# Substitutions in a minibinder against bacterial acylphosphatase

The target is a bacterial acylphosphatase: MSPDKVAAHIIISGVVQGVGFRYFVYRKAGEYNLKGYVRNLYNEDVEIEVEGDKGMILDFIKDLKIGPRSAHVTGVNIEWKEFENSYPDFQIKF

The starting minibinder is: FDLEKMSPGELRELQRQLIAILRSLASDFLIYIVQEAEGNQDFIQQGKDVKAKAEALVPTADPAQLIQLHKELVADFDVVLSKIDAAKAAQ

All structures and binding effects here are computed predictions, not measurements.

## 1. Y32D

With Y32D in place, the binder is predicted to hold the target far more loosely than the starting design does. Tyr32, on the binder's helix 1, lies against the target's Tyr23, Phe24 and Arg27. The mutant cannot be placed reliably, probably because a short, charged aspartate is a poor replacement for a ring on this largely aromatic surface. Tyr32 stays.

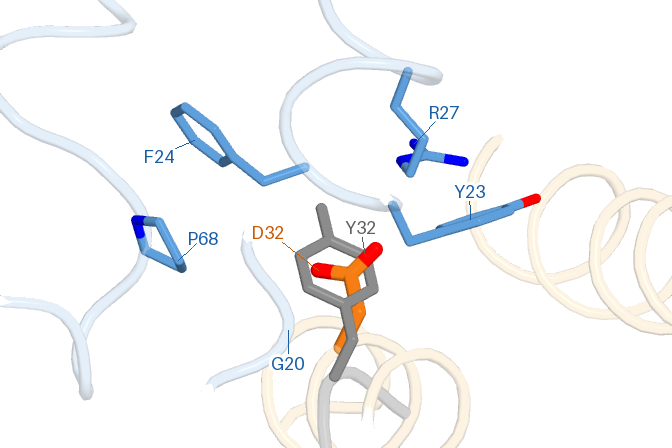
Y32D, with the old side chain in gray, the new one in orange, and target residues Gly20, Tyr23, Phe24, Arg27 and Pro68 in blue. These views use one predicted model apiece and draw its polar contacts as dashes; the text counts only contacts that most of the models share.

## 2. Q35E

The predicted affinity of Q35E is about that of the starting design. Gln35, on helix 1, hydrogen-bonds to the backbone of the target's Val19. Glutamate instead leans on the target's Arg69 and bonds to its backbone and to Ser70. Exchanging one target loop for another appears to be an even trade, and Gln35 is kept.

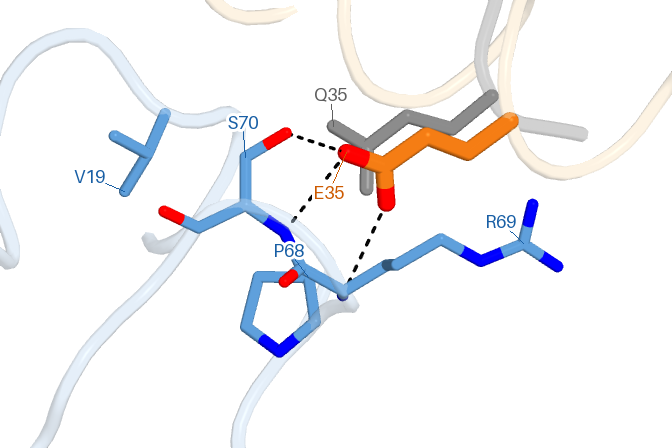
Q35E beside the target's Val19, Pro68, Arg69 and Ser70.

## 3. D78V

Modelled binding deteriorates with D78V. Asp78, on helix 3, hydrogen-bonds to the target's Tyr23 and Tyr26. Valine's side chain cannot accept such bonds, which may explain the loss, although the mutant yields no dependable structure to check. The starting design stands.

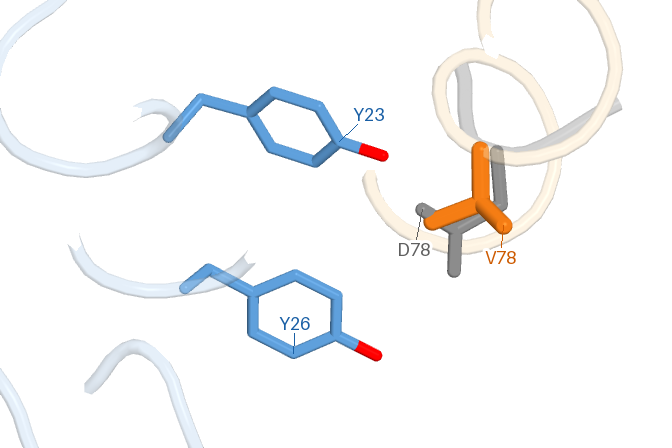
D78V with the target's Tyr23 and Tyr26.

## 4. I67L and F77I

Together, I67L and F77I leave the binder's predicted hold looser. Both helix 3 residues are peripheral: Ile67 grazes the target's Phe94, and Phe77 its Tyr23. These light contacts do not explain the loss, and the mutant's position on the target is uncertain. Neither substitution can be singled out, and both are dropped.

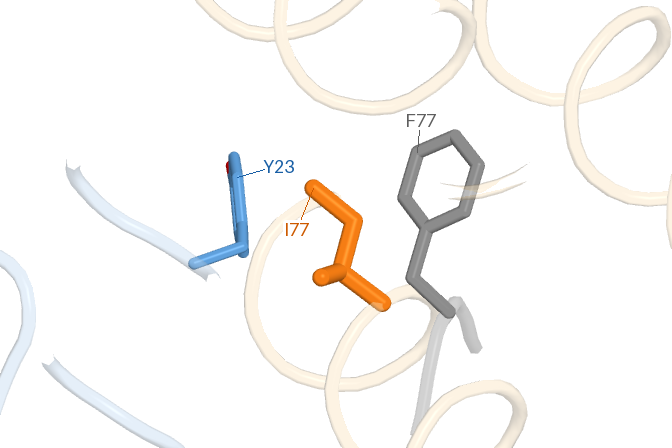
F77I next to the target's Tyr23.

## 5. I21F

I21F is expected to benefit binding greatly. Ile21, on helix 1, rests on the target's terminal Phe94, while phenylalanine reaches Lys93 as well. The binder's Leu14 and Gln17 also come onto Phe94, though its Leu22 leaves that ring and its Leu25 and Asp28 stop packing against the target's Arg22. The larger aromatic side chain plausibly covers the target's tail well enough to outweigh those losses. This mutant becomes the best design so far.

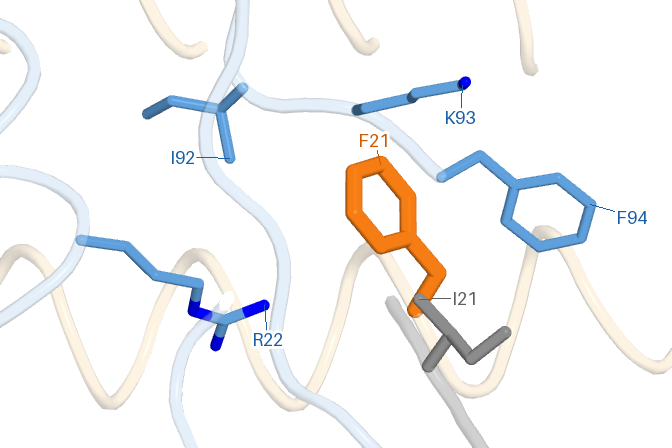
I21F among the target's Arg22, Ile92, Lys93 and Phe94.

## 6. F21I and Y32Q

Once F21I and Y32Q are introduced, predicted binding is far weaker than in the best design so far. The first undoes the previous gain. The second removes a tyrosine that here contacts the target's Tyr23, Phe24, Arg27 and Pro68 and hydrogen-bonds to Arg27. No trustworthy complex emerges, and since the reversion alone should be costly, glutamine's share is unknown. Phe21 and Tyr32 remain.

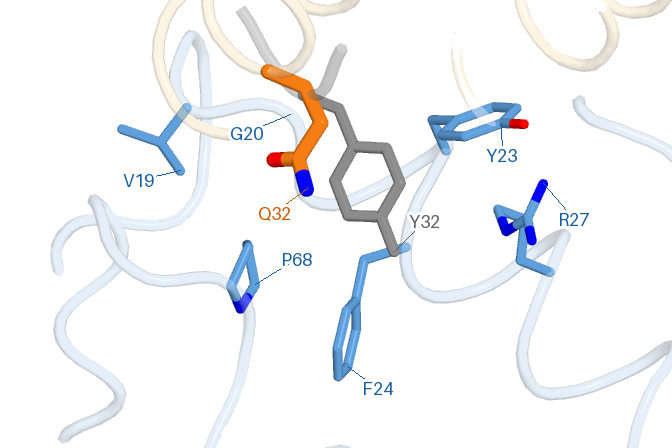
Y32Q with the target's Val19, Gly20, Tyr23, Phe24, Arg27 and Pro68.

## 7. D85E

For D85E, computed affinity is essentially retained. Asp85, on helix 3, forms a salt bridge with the target's Arg27. Glutamate preserves it, but also brings its charge near the target's Glu31. The extra reach seems to offer no net advantage, so Asp85 stays.

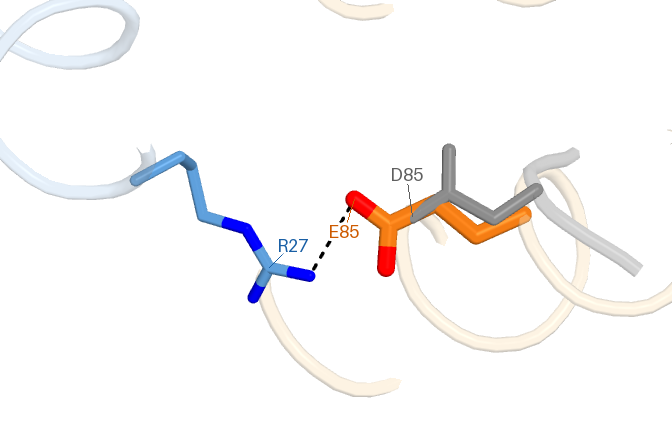
D85E and the target's Arg27.

## 8. I33Q

Predicted binding falls off with I33Q. Ile33, on helix 1, only brushes the target's Tyr23, and glutamine finds no lasting partner on the target. The binder's Gln35 also loses a hydrogen bond to the backbone of the target's Ser70. The effect may therefore be indirect, with isoleucine helping to seat the helix. Ile33 is kept.

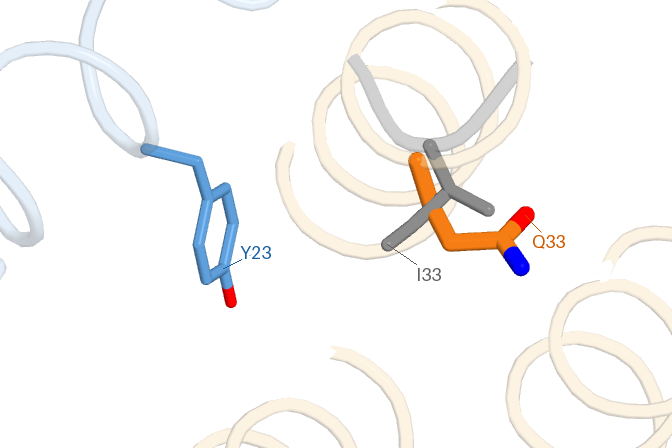
I33Q near the target's Tyr23.

## 9. S24D

S24D tightens the binder's modelled hold on the target. Ser24, on helix 1, hydrogen-bonds to the target's Arg22, and aspartate turns this into a salt bridge. The charge pairing presumably outweighs the losses elsewhere: the binder's Asp28 gives up a bond to the Arg22 backbone, and its Gln35 no longer packs against the target's Arg69. S24D joins I21F in the best design so far.

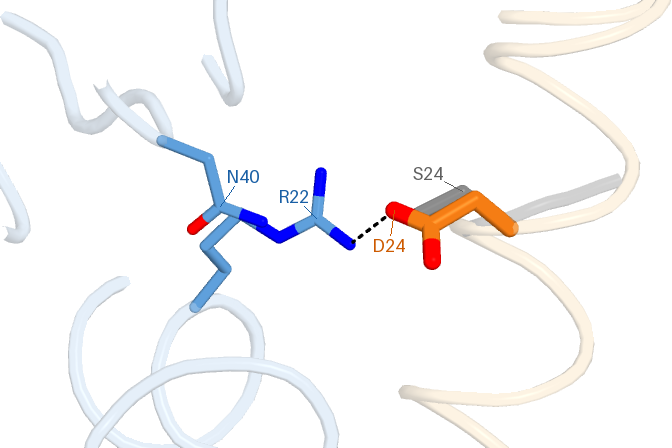
S24D with the target's Arg22 and Asn40.

## 10. D28L

D28L is predicted to be very detrimental to binding. Asp28, on helix 1, hydrogen-bonds to the backbone of the target's Val19 and Gly20 and forms a salt bridge with its Arg22. Backbone amides beside an arginine make a natural site for a carboxylate. Leucine can satisfy neither, which is probably why the mutant has no well-defined placement. Asp28 stays.

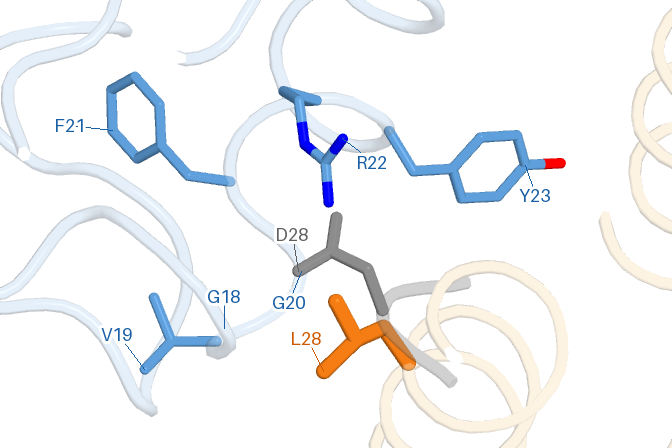
D28L against the target's Gly18, Val19, Gly20, Phe21, Arg22 and Tyr23.

## 11. E38P and F77R

With E38P and F77R in place, the binder is expected to bind much more loosely. Glu38, in a binder loop, pairs with the target's Arg69, while Phe77 now packs against the target's Tyr23 and bonds to it through its own backbone. Proline removes the charge and restricts the loop, and arginine puts a charge where a ring sat. Either could be responsible, and the modelled complex is too uncertain to help. Neither is carried forward.

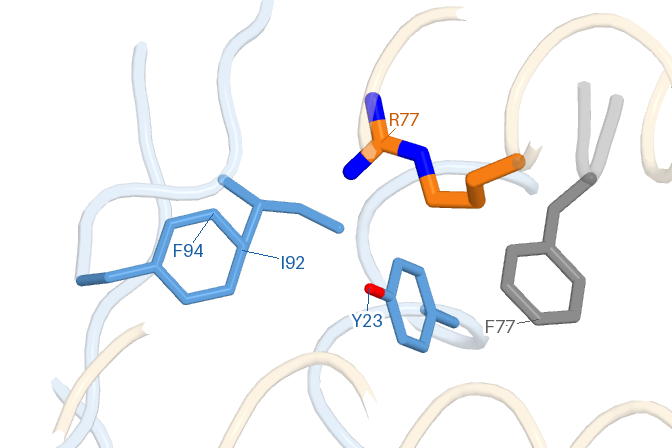
F77R with the target's Tyr23, Ile92 and Phe94.

## 12. Q35Y and D78I

For Q35Y with D78I, predicted affinity is sharply diminished. Gln35 here hydrogen-bonds to the target's Val19, Arg69 and Ser70, whereas tyrosine merely rests on the last two. Likewise, Ile78 lies against the target's Tyr23 and Tyr26 without aspartate's hydrogen bonds. A new contact from the binder's Tyr32 to the target's Gly20 does not compensate. D78V suggests that position 78 contributes, but the two effects are not separated, and both substitutions are dropped.

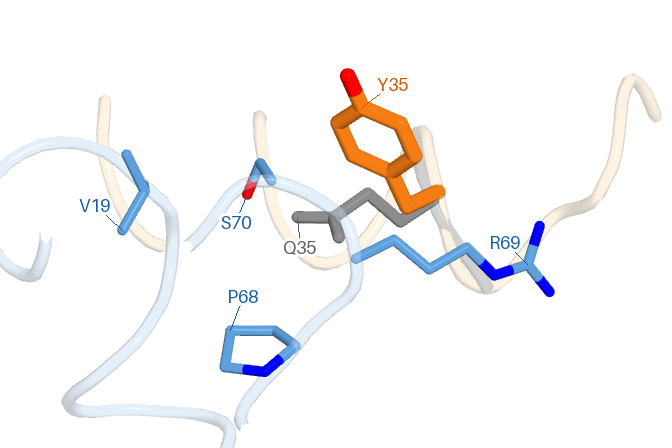
Q35Y beside the target's Val19, Pro68, Arg69 and Ser70.

## 13. Q35D

Computed binding holds steady with Q35D. Aspartate gives up glutamine's bonds to the target backbone, but contacts the target's Arg69 and still hydrogen-bonds to Ser70. Meanwhile, the binder's Asp28 gains a bond to the backbone of the target's Gly18. As with Q35E, the position seems to accommodate different polar arrangements. Gln35 remains.

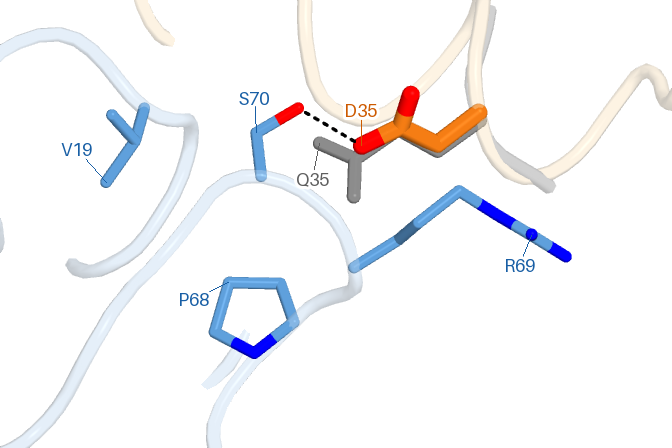
Q35D with the target's Val19, Pro68, Arg69 and Ser70.

## 14. L18A and D78M

L18A and D78M together leave the predicted hold far looser. On helix 1, Ala18 still touches the target's Phe94, with less surface to offer than leucine. Met78 keeps the backbone hydrogen bond to the target's Tyr23, but replaces the side-chain bonds to Tyr23 and Tyr26 with packing. Both changes could plausibly cost something, and neither is kept.

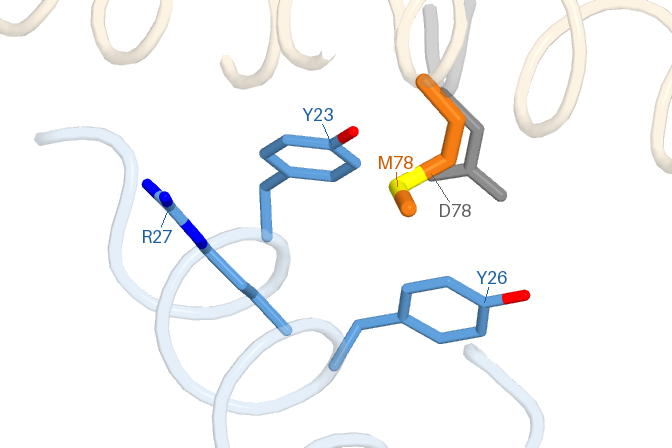
D78M among the target's Tyr23, Tyr26 and Arg27.

## 15. F29S and V74I

F29S with V74I is expected to benefit binding. On helix 1, Phe29 contacts the target's Tyr23 and Ile92, and serine keeps only Tyr23. On helix 3, Val74 touches the target's Tyr26, and isoleucine extends to Tyr23 and Ile92. Ile74 may be filling room that the ring vacates, though neither substitution is tested alone.

Elsewhere, the binder's Asp28, Ile31 and Gln35 gain contacts with the target's Gly18, Gly20 and Pro68, respectively. Gln35 loses hydrogen bonds to the target's Val19 and Ser70, and the binder's Phe77 loses its backbone bond to Tyr23. Both substitutions enter the best design so far.

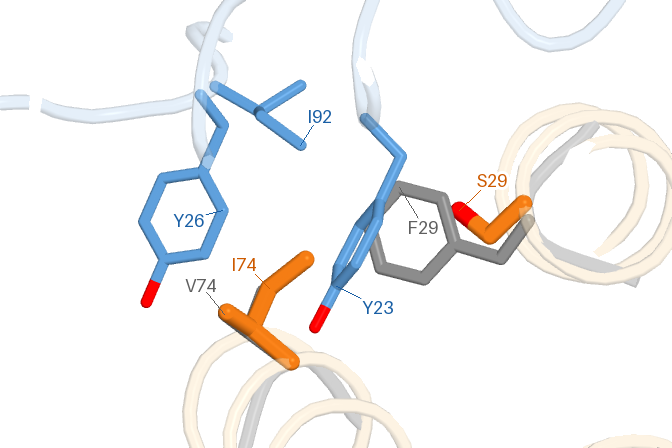
V74I and F29S with the target's Tyr23, Tyr26 and Ile92.

## 16. L18R

Once L18R is introduced, the binder is predicted to bind more loosely. Arginine, like leucine, lies against the target's Phe94, but the binder's Phe1 loses contact with that ring. Ile74 gains a backbone hydrogen bond to the target's Tyr23 without making up the difference. A charged side chain probably suits the hydrophobic cluster around Phe94 less well, and Leu18 stays.

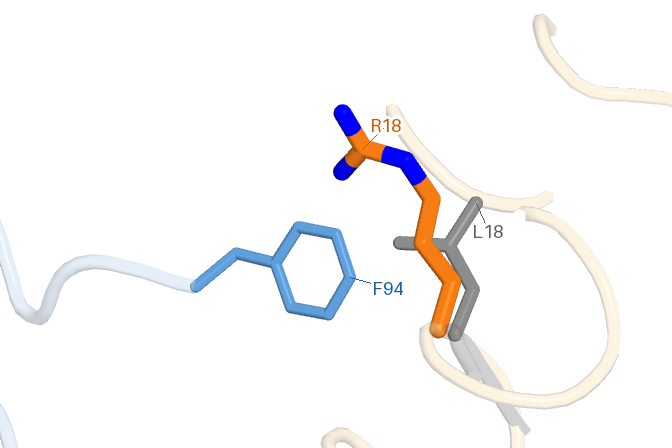
L18R beside the target's Phe94.

## What this target wants from a binder

The best design overall carries I21F, S24D, F29S and V74I, and is predicted to bind far better than the start, with a confidently modelled interface.

Its sequence is: FDLEKMSPGELRELQRQLIAFLRDLASDSLIYIVQEAEGNQDFIQQGKDVKAKAEALVPTADPAQLIQLHKELIADFDVVLSKIDAAKAAQ

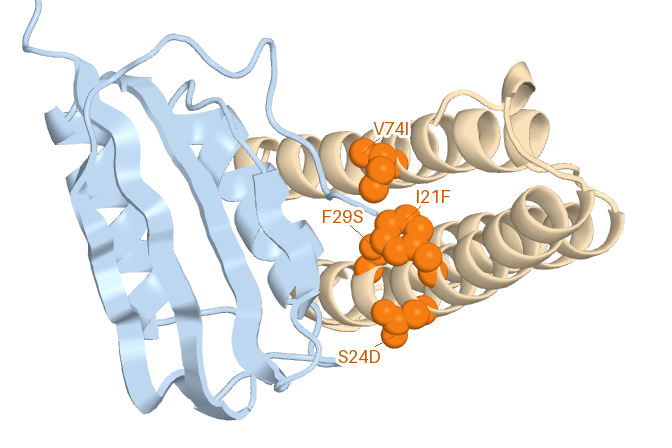
The whole final complex, with the target in pale blue, the binder in pale orange and the side chains that differ from the start as orange spheres.

The predictions favor a largely hydrophobic cradle for the target's Phe94, with an aromatic ring at binder position 21 and leucine at 18. Further along helix 1 they favor aspartates at 24 and 28, both pairing with the target's Arg22 and the latter also bonding to its Gly18–Gly20 backbone. Tyrosine at 32 covers the target's Tyr23 and Phe24, and isoleucine is preferred to glutamine at 33 despite little direct contact.

On helix 3, they favor aspartate at 78 for hydrogen bonds to the target's Tyr23 and Tyr26, and isoleucine at 74 when paired with serine at 29 on helix 1. Either acid serves at 85, opposite the target's Arg27. Back on helix 1, glutamine, glutamate and aspartate fare alike at 35.

The predictions disfavor hydrophobic replacements for the binder's Asp28 and Asp78, and the charged replacements tried for its Leu18 and Tyr32. Phe77 and Glu38 are also best left alone on present evidence, though that comes only from double mutants.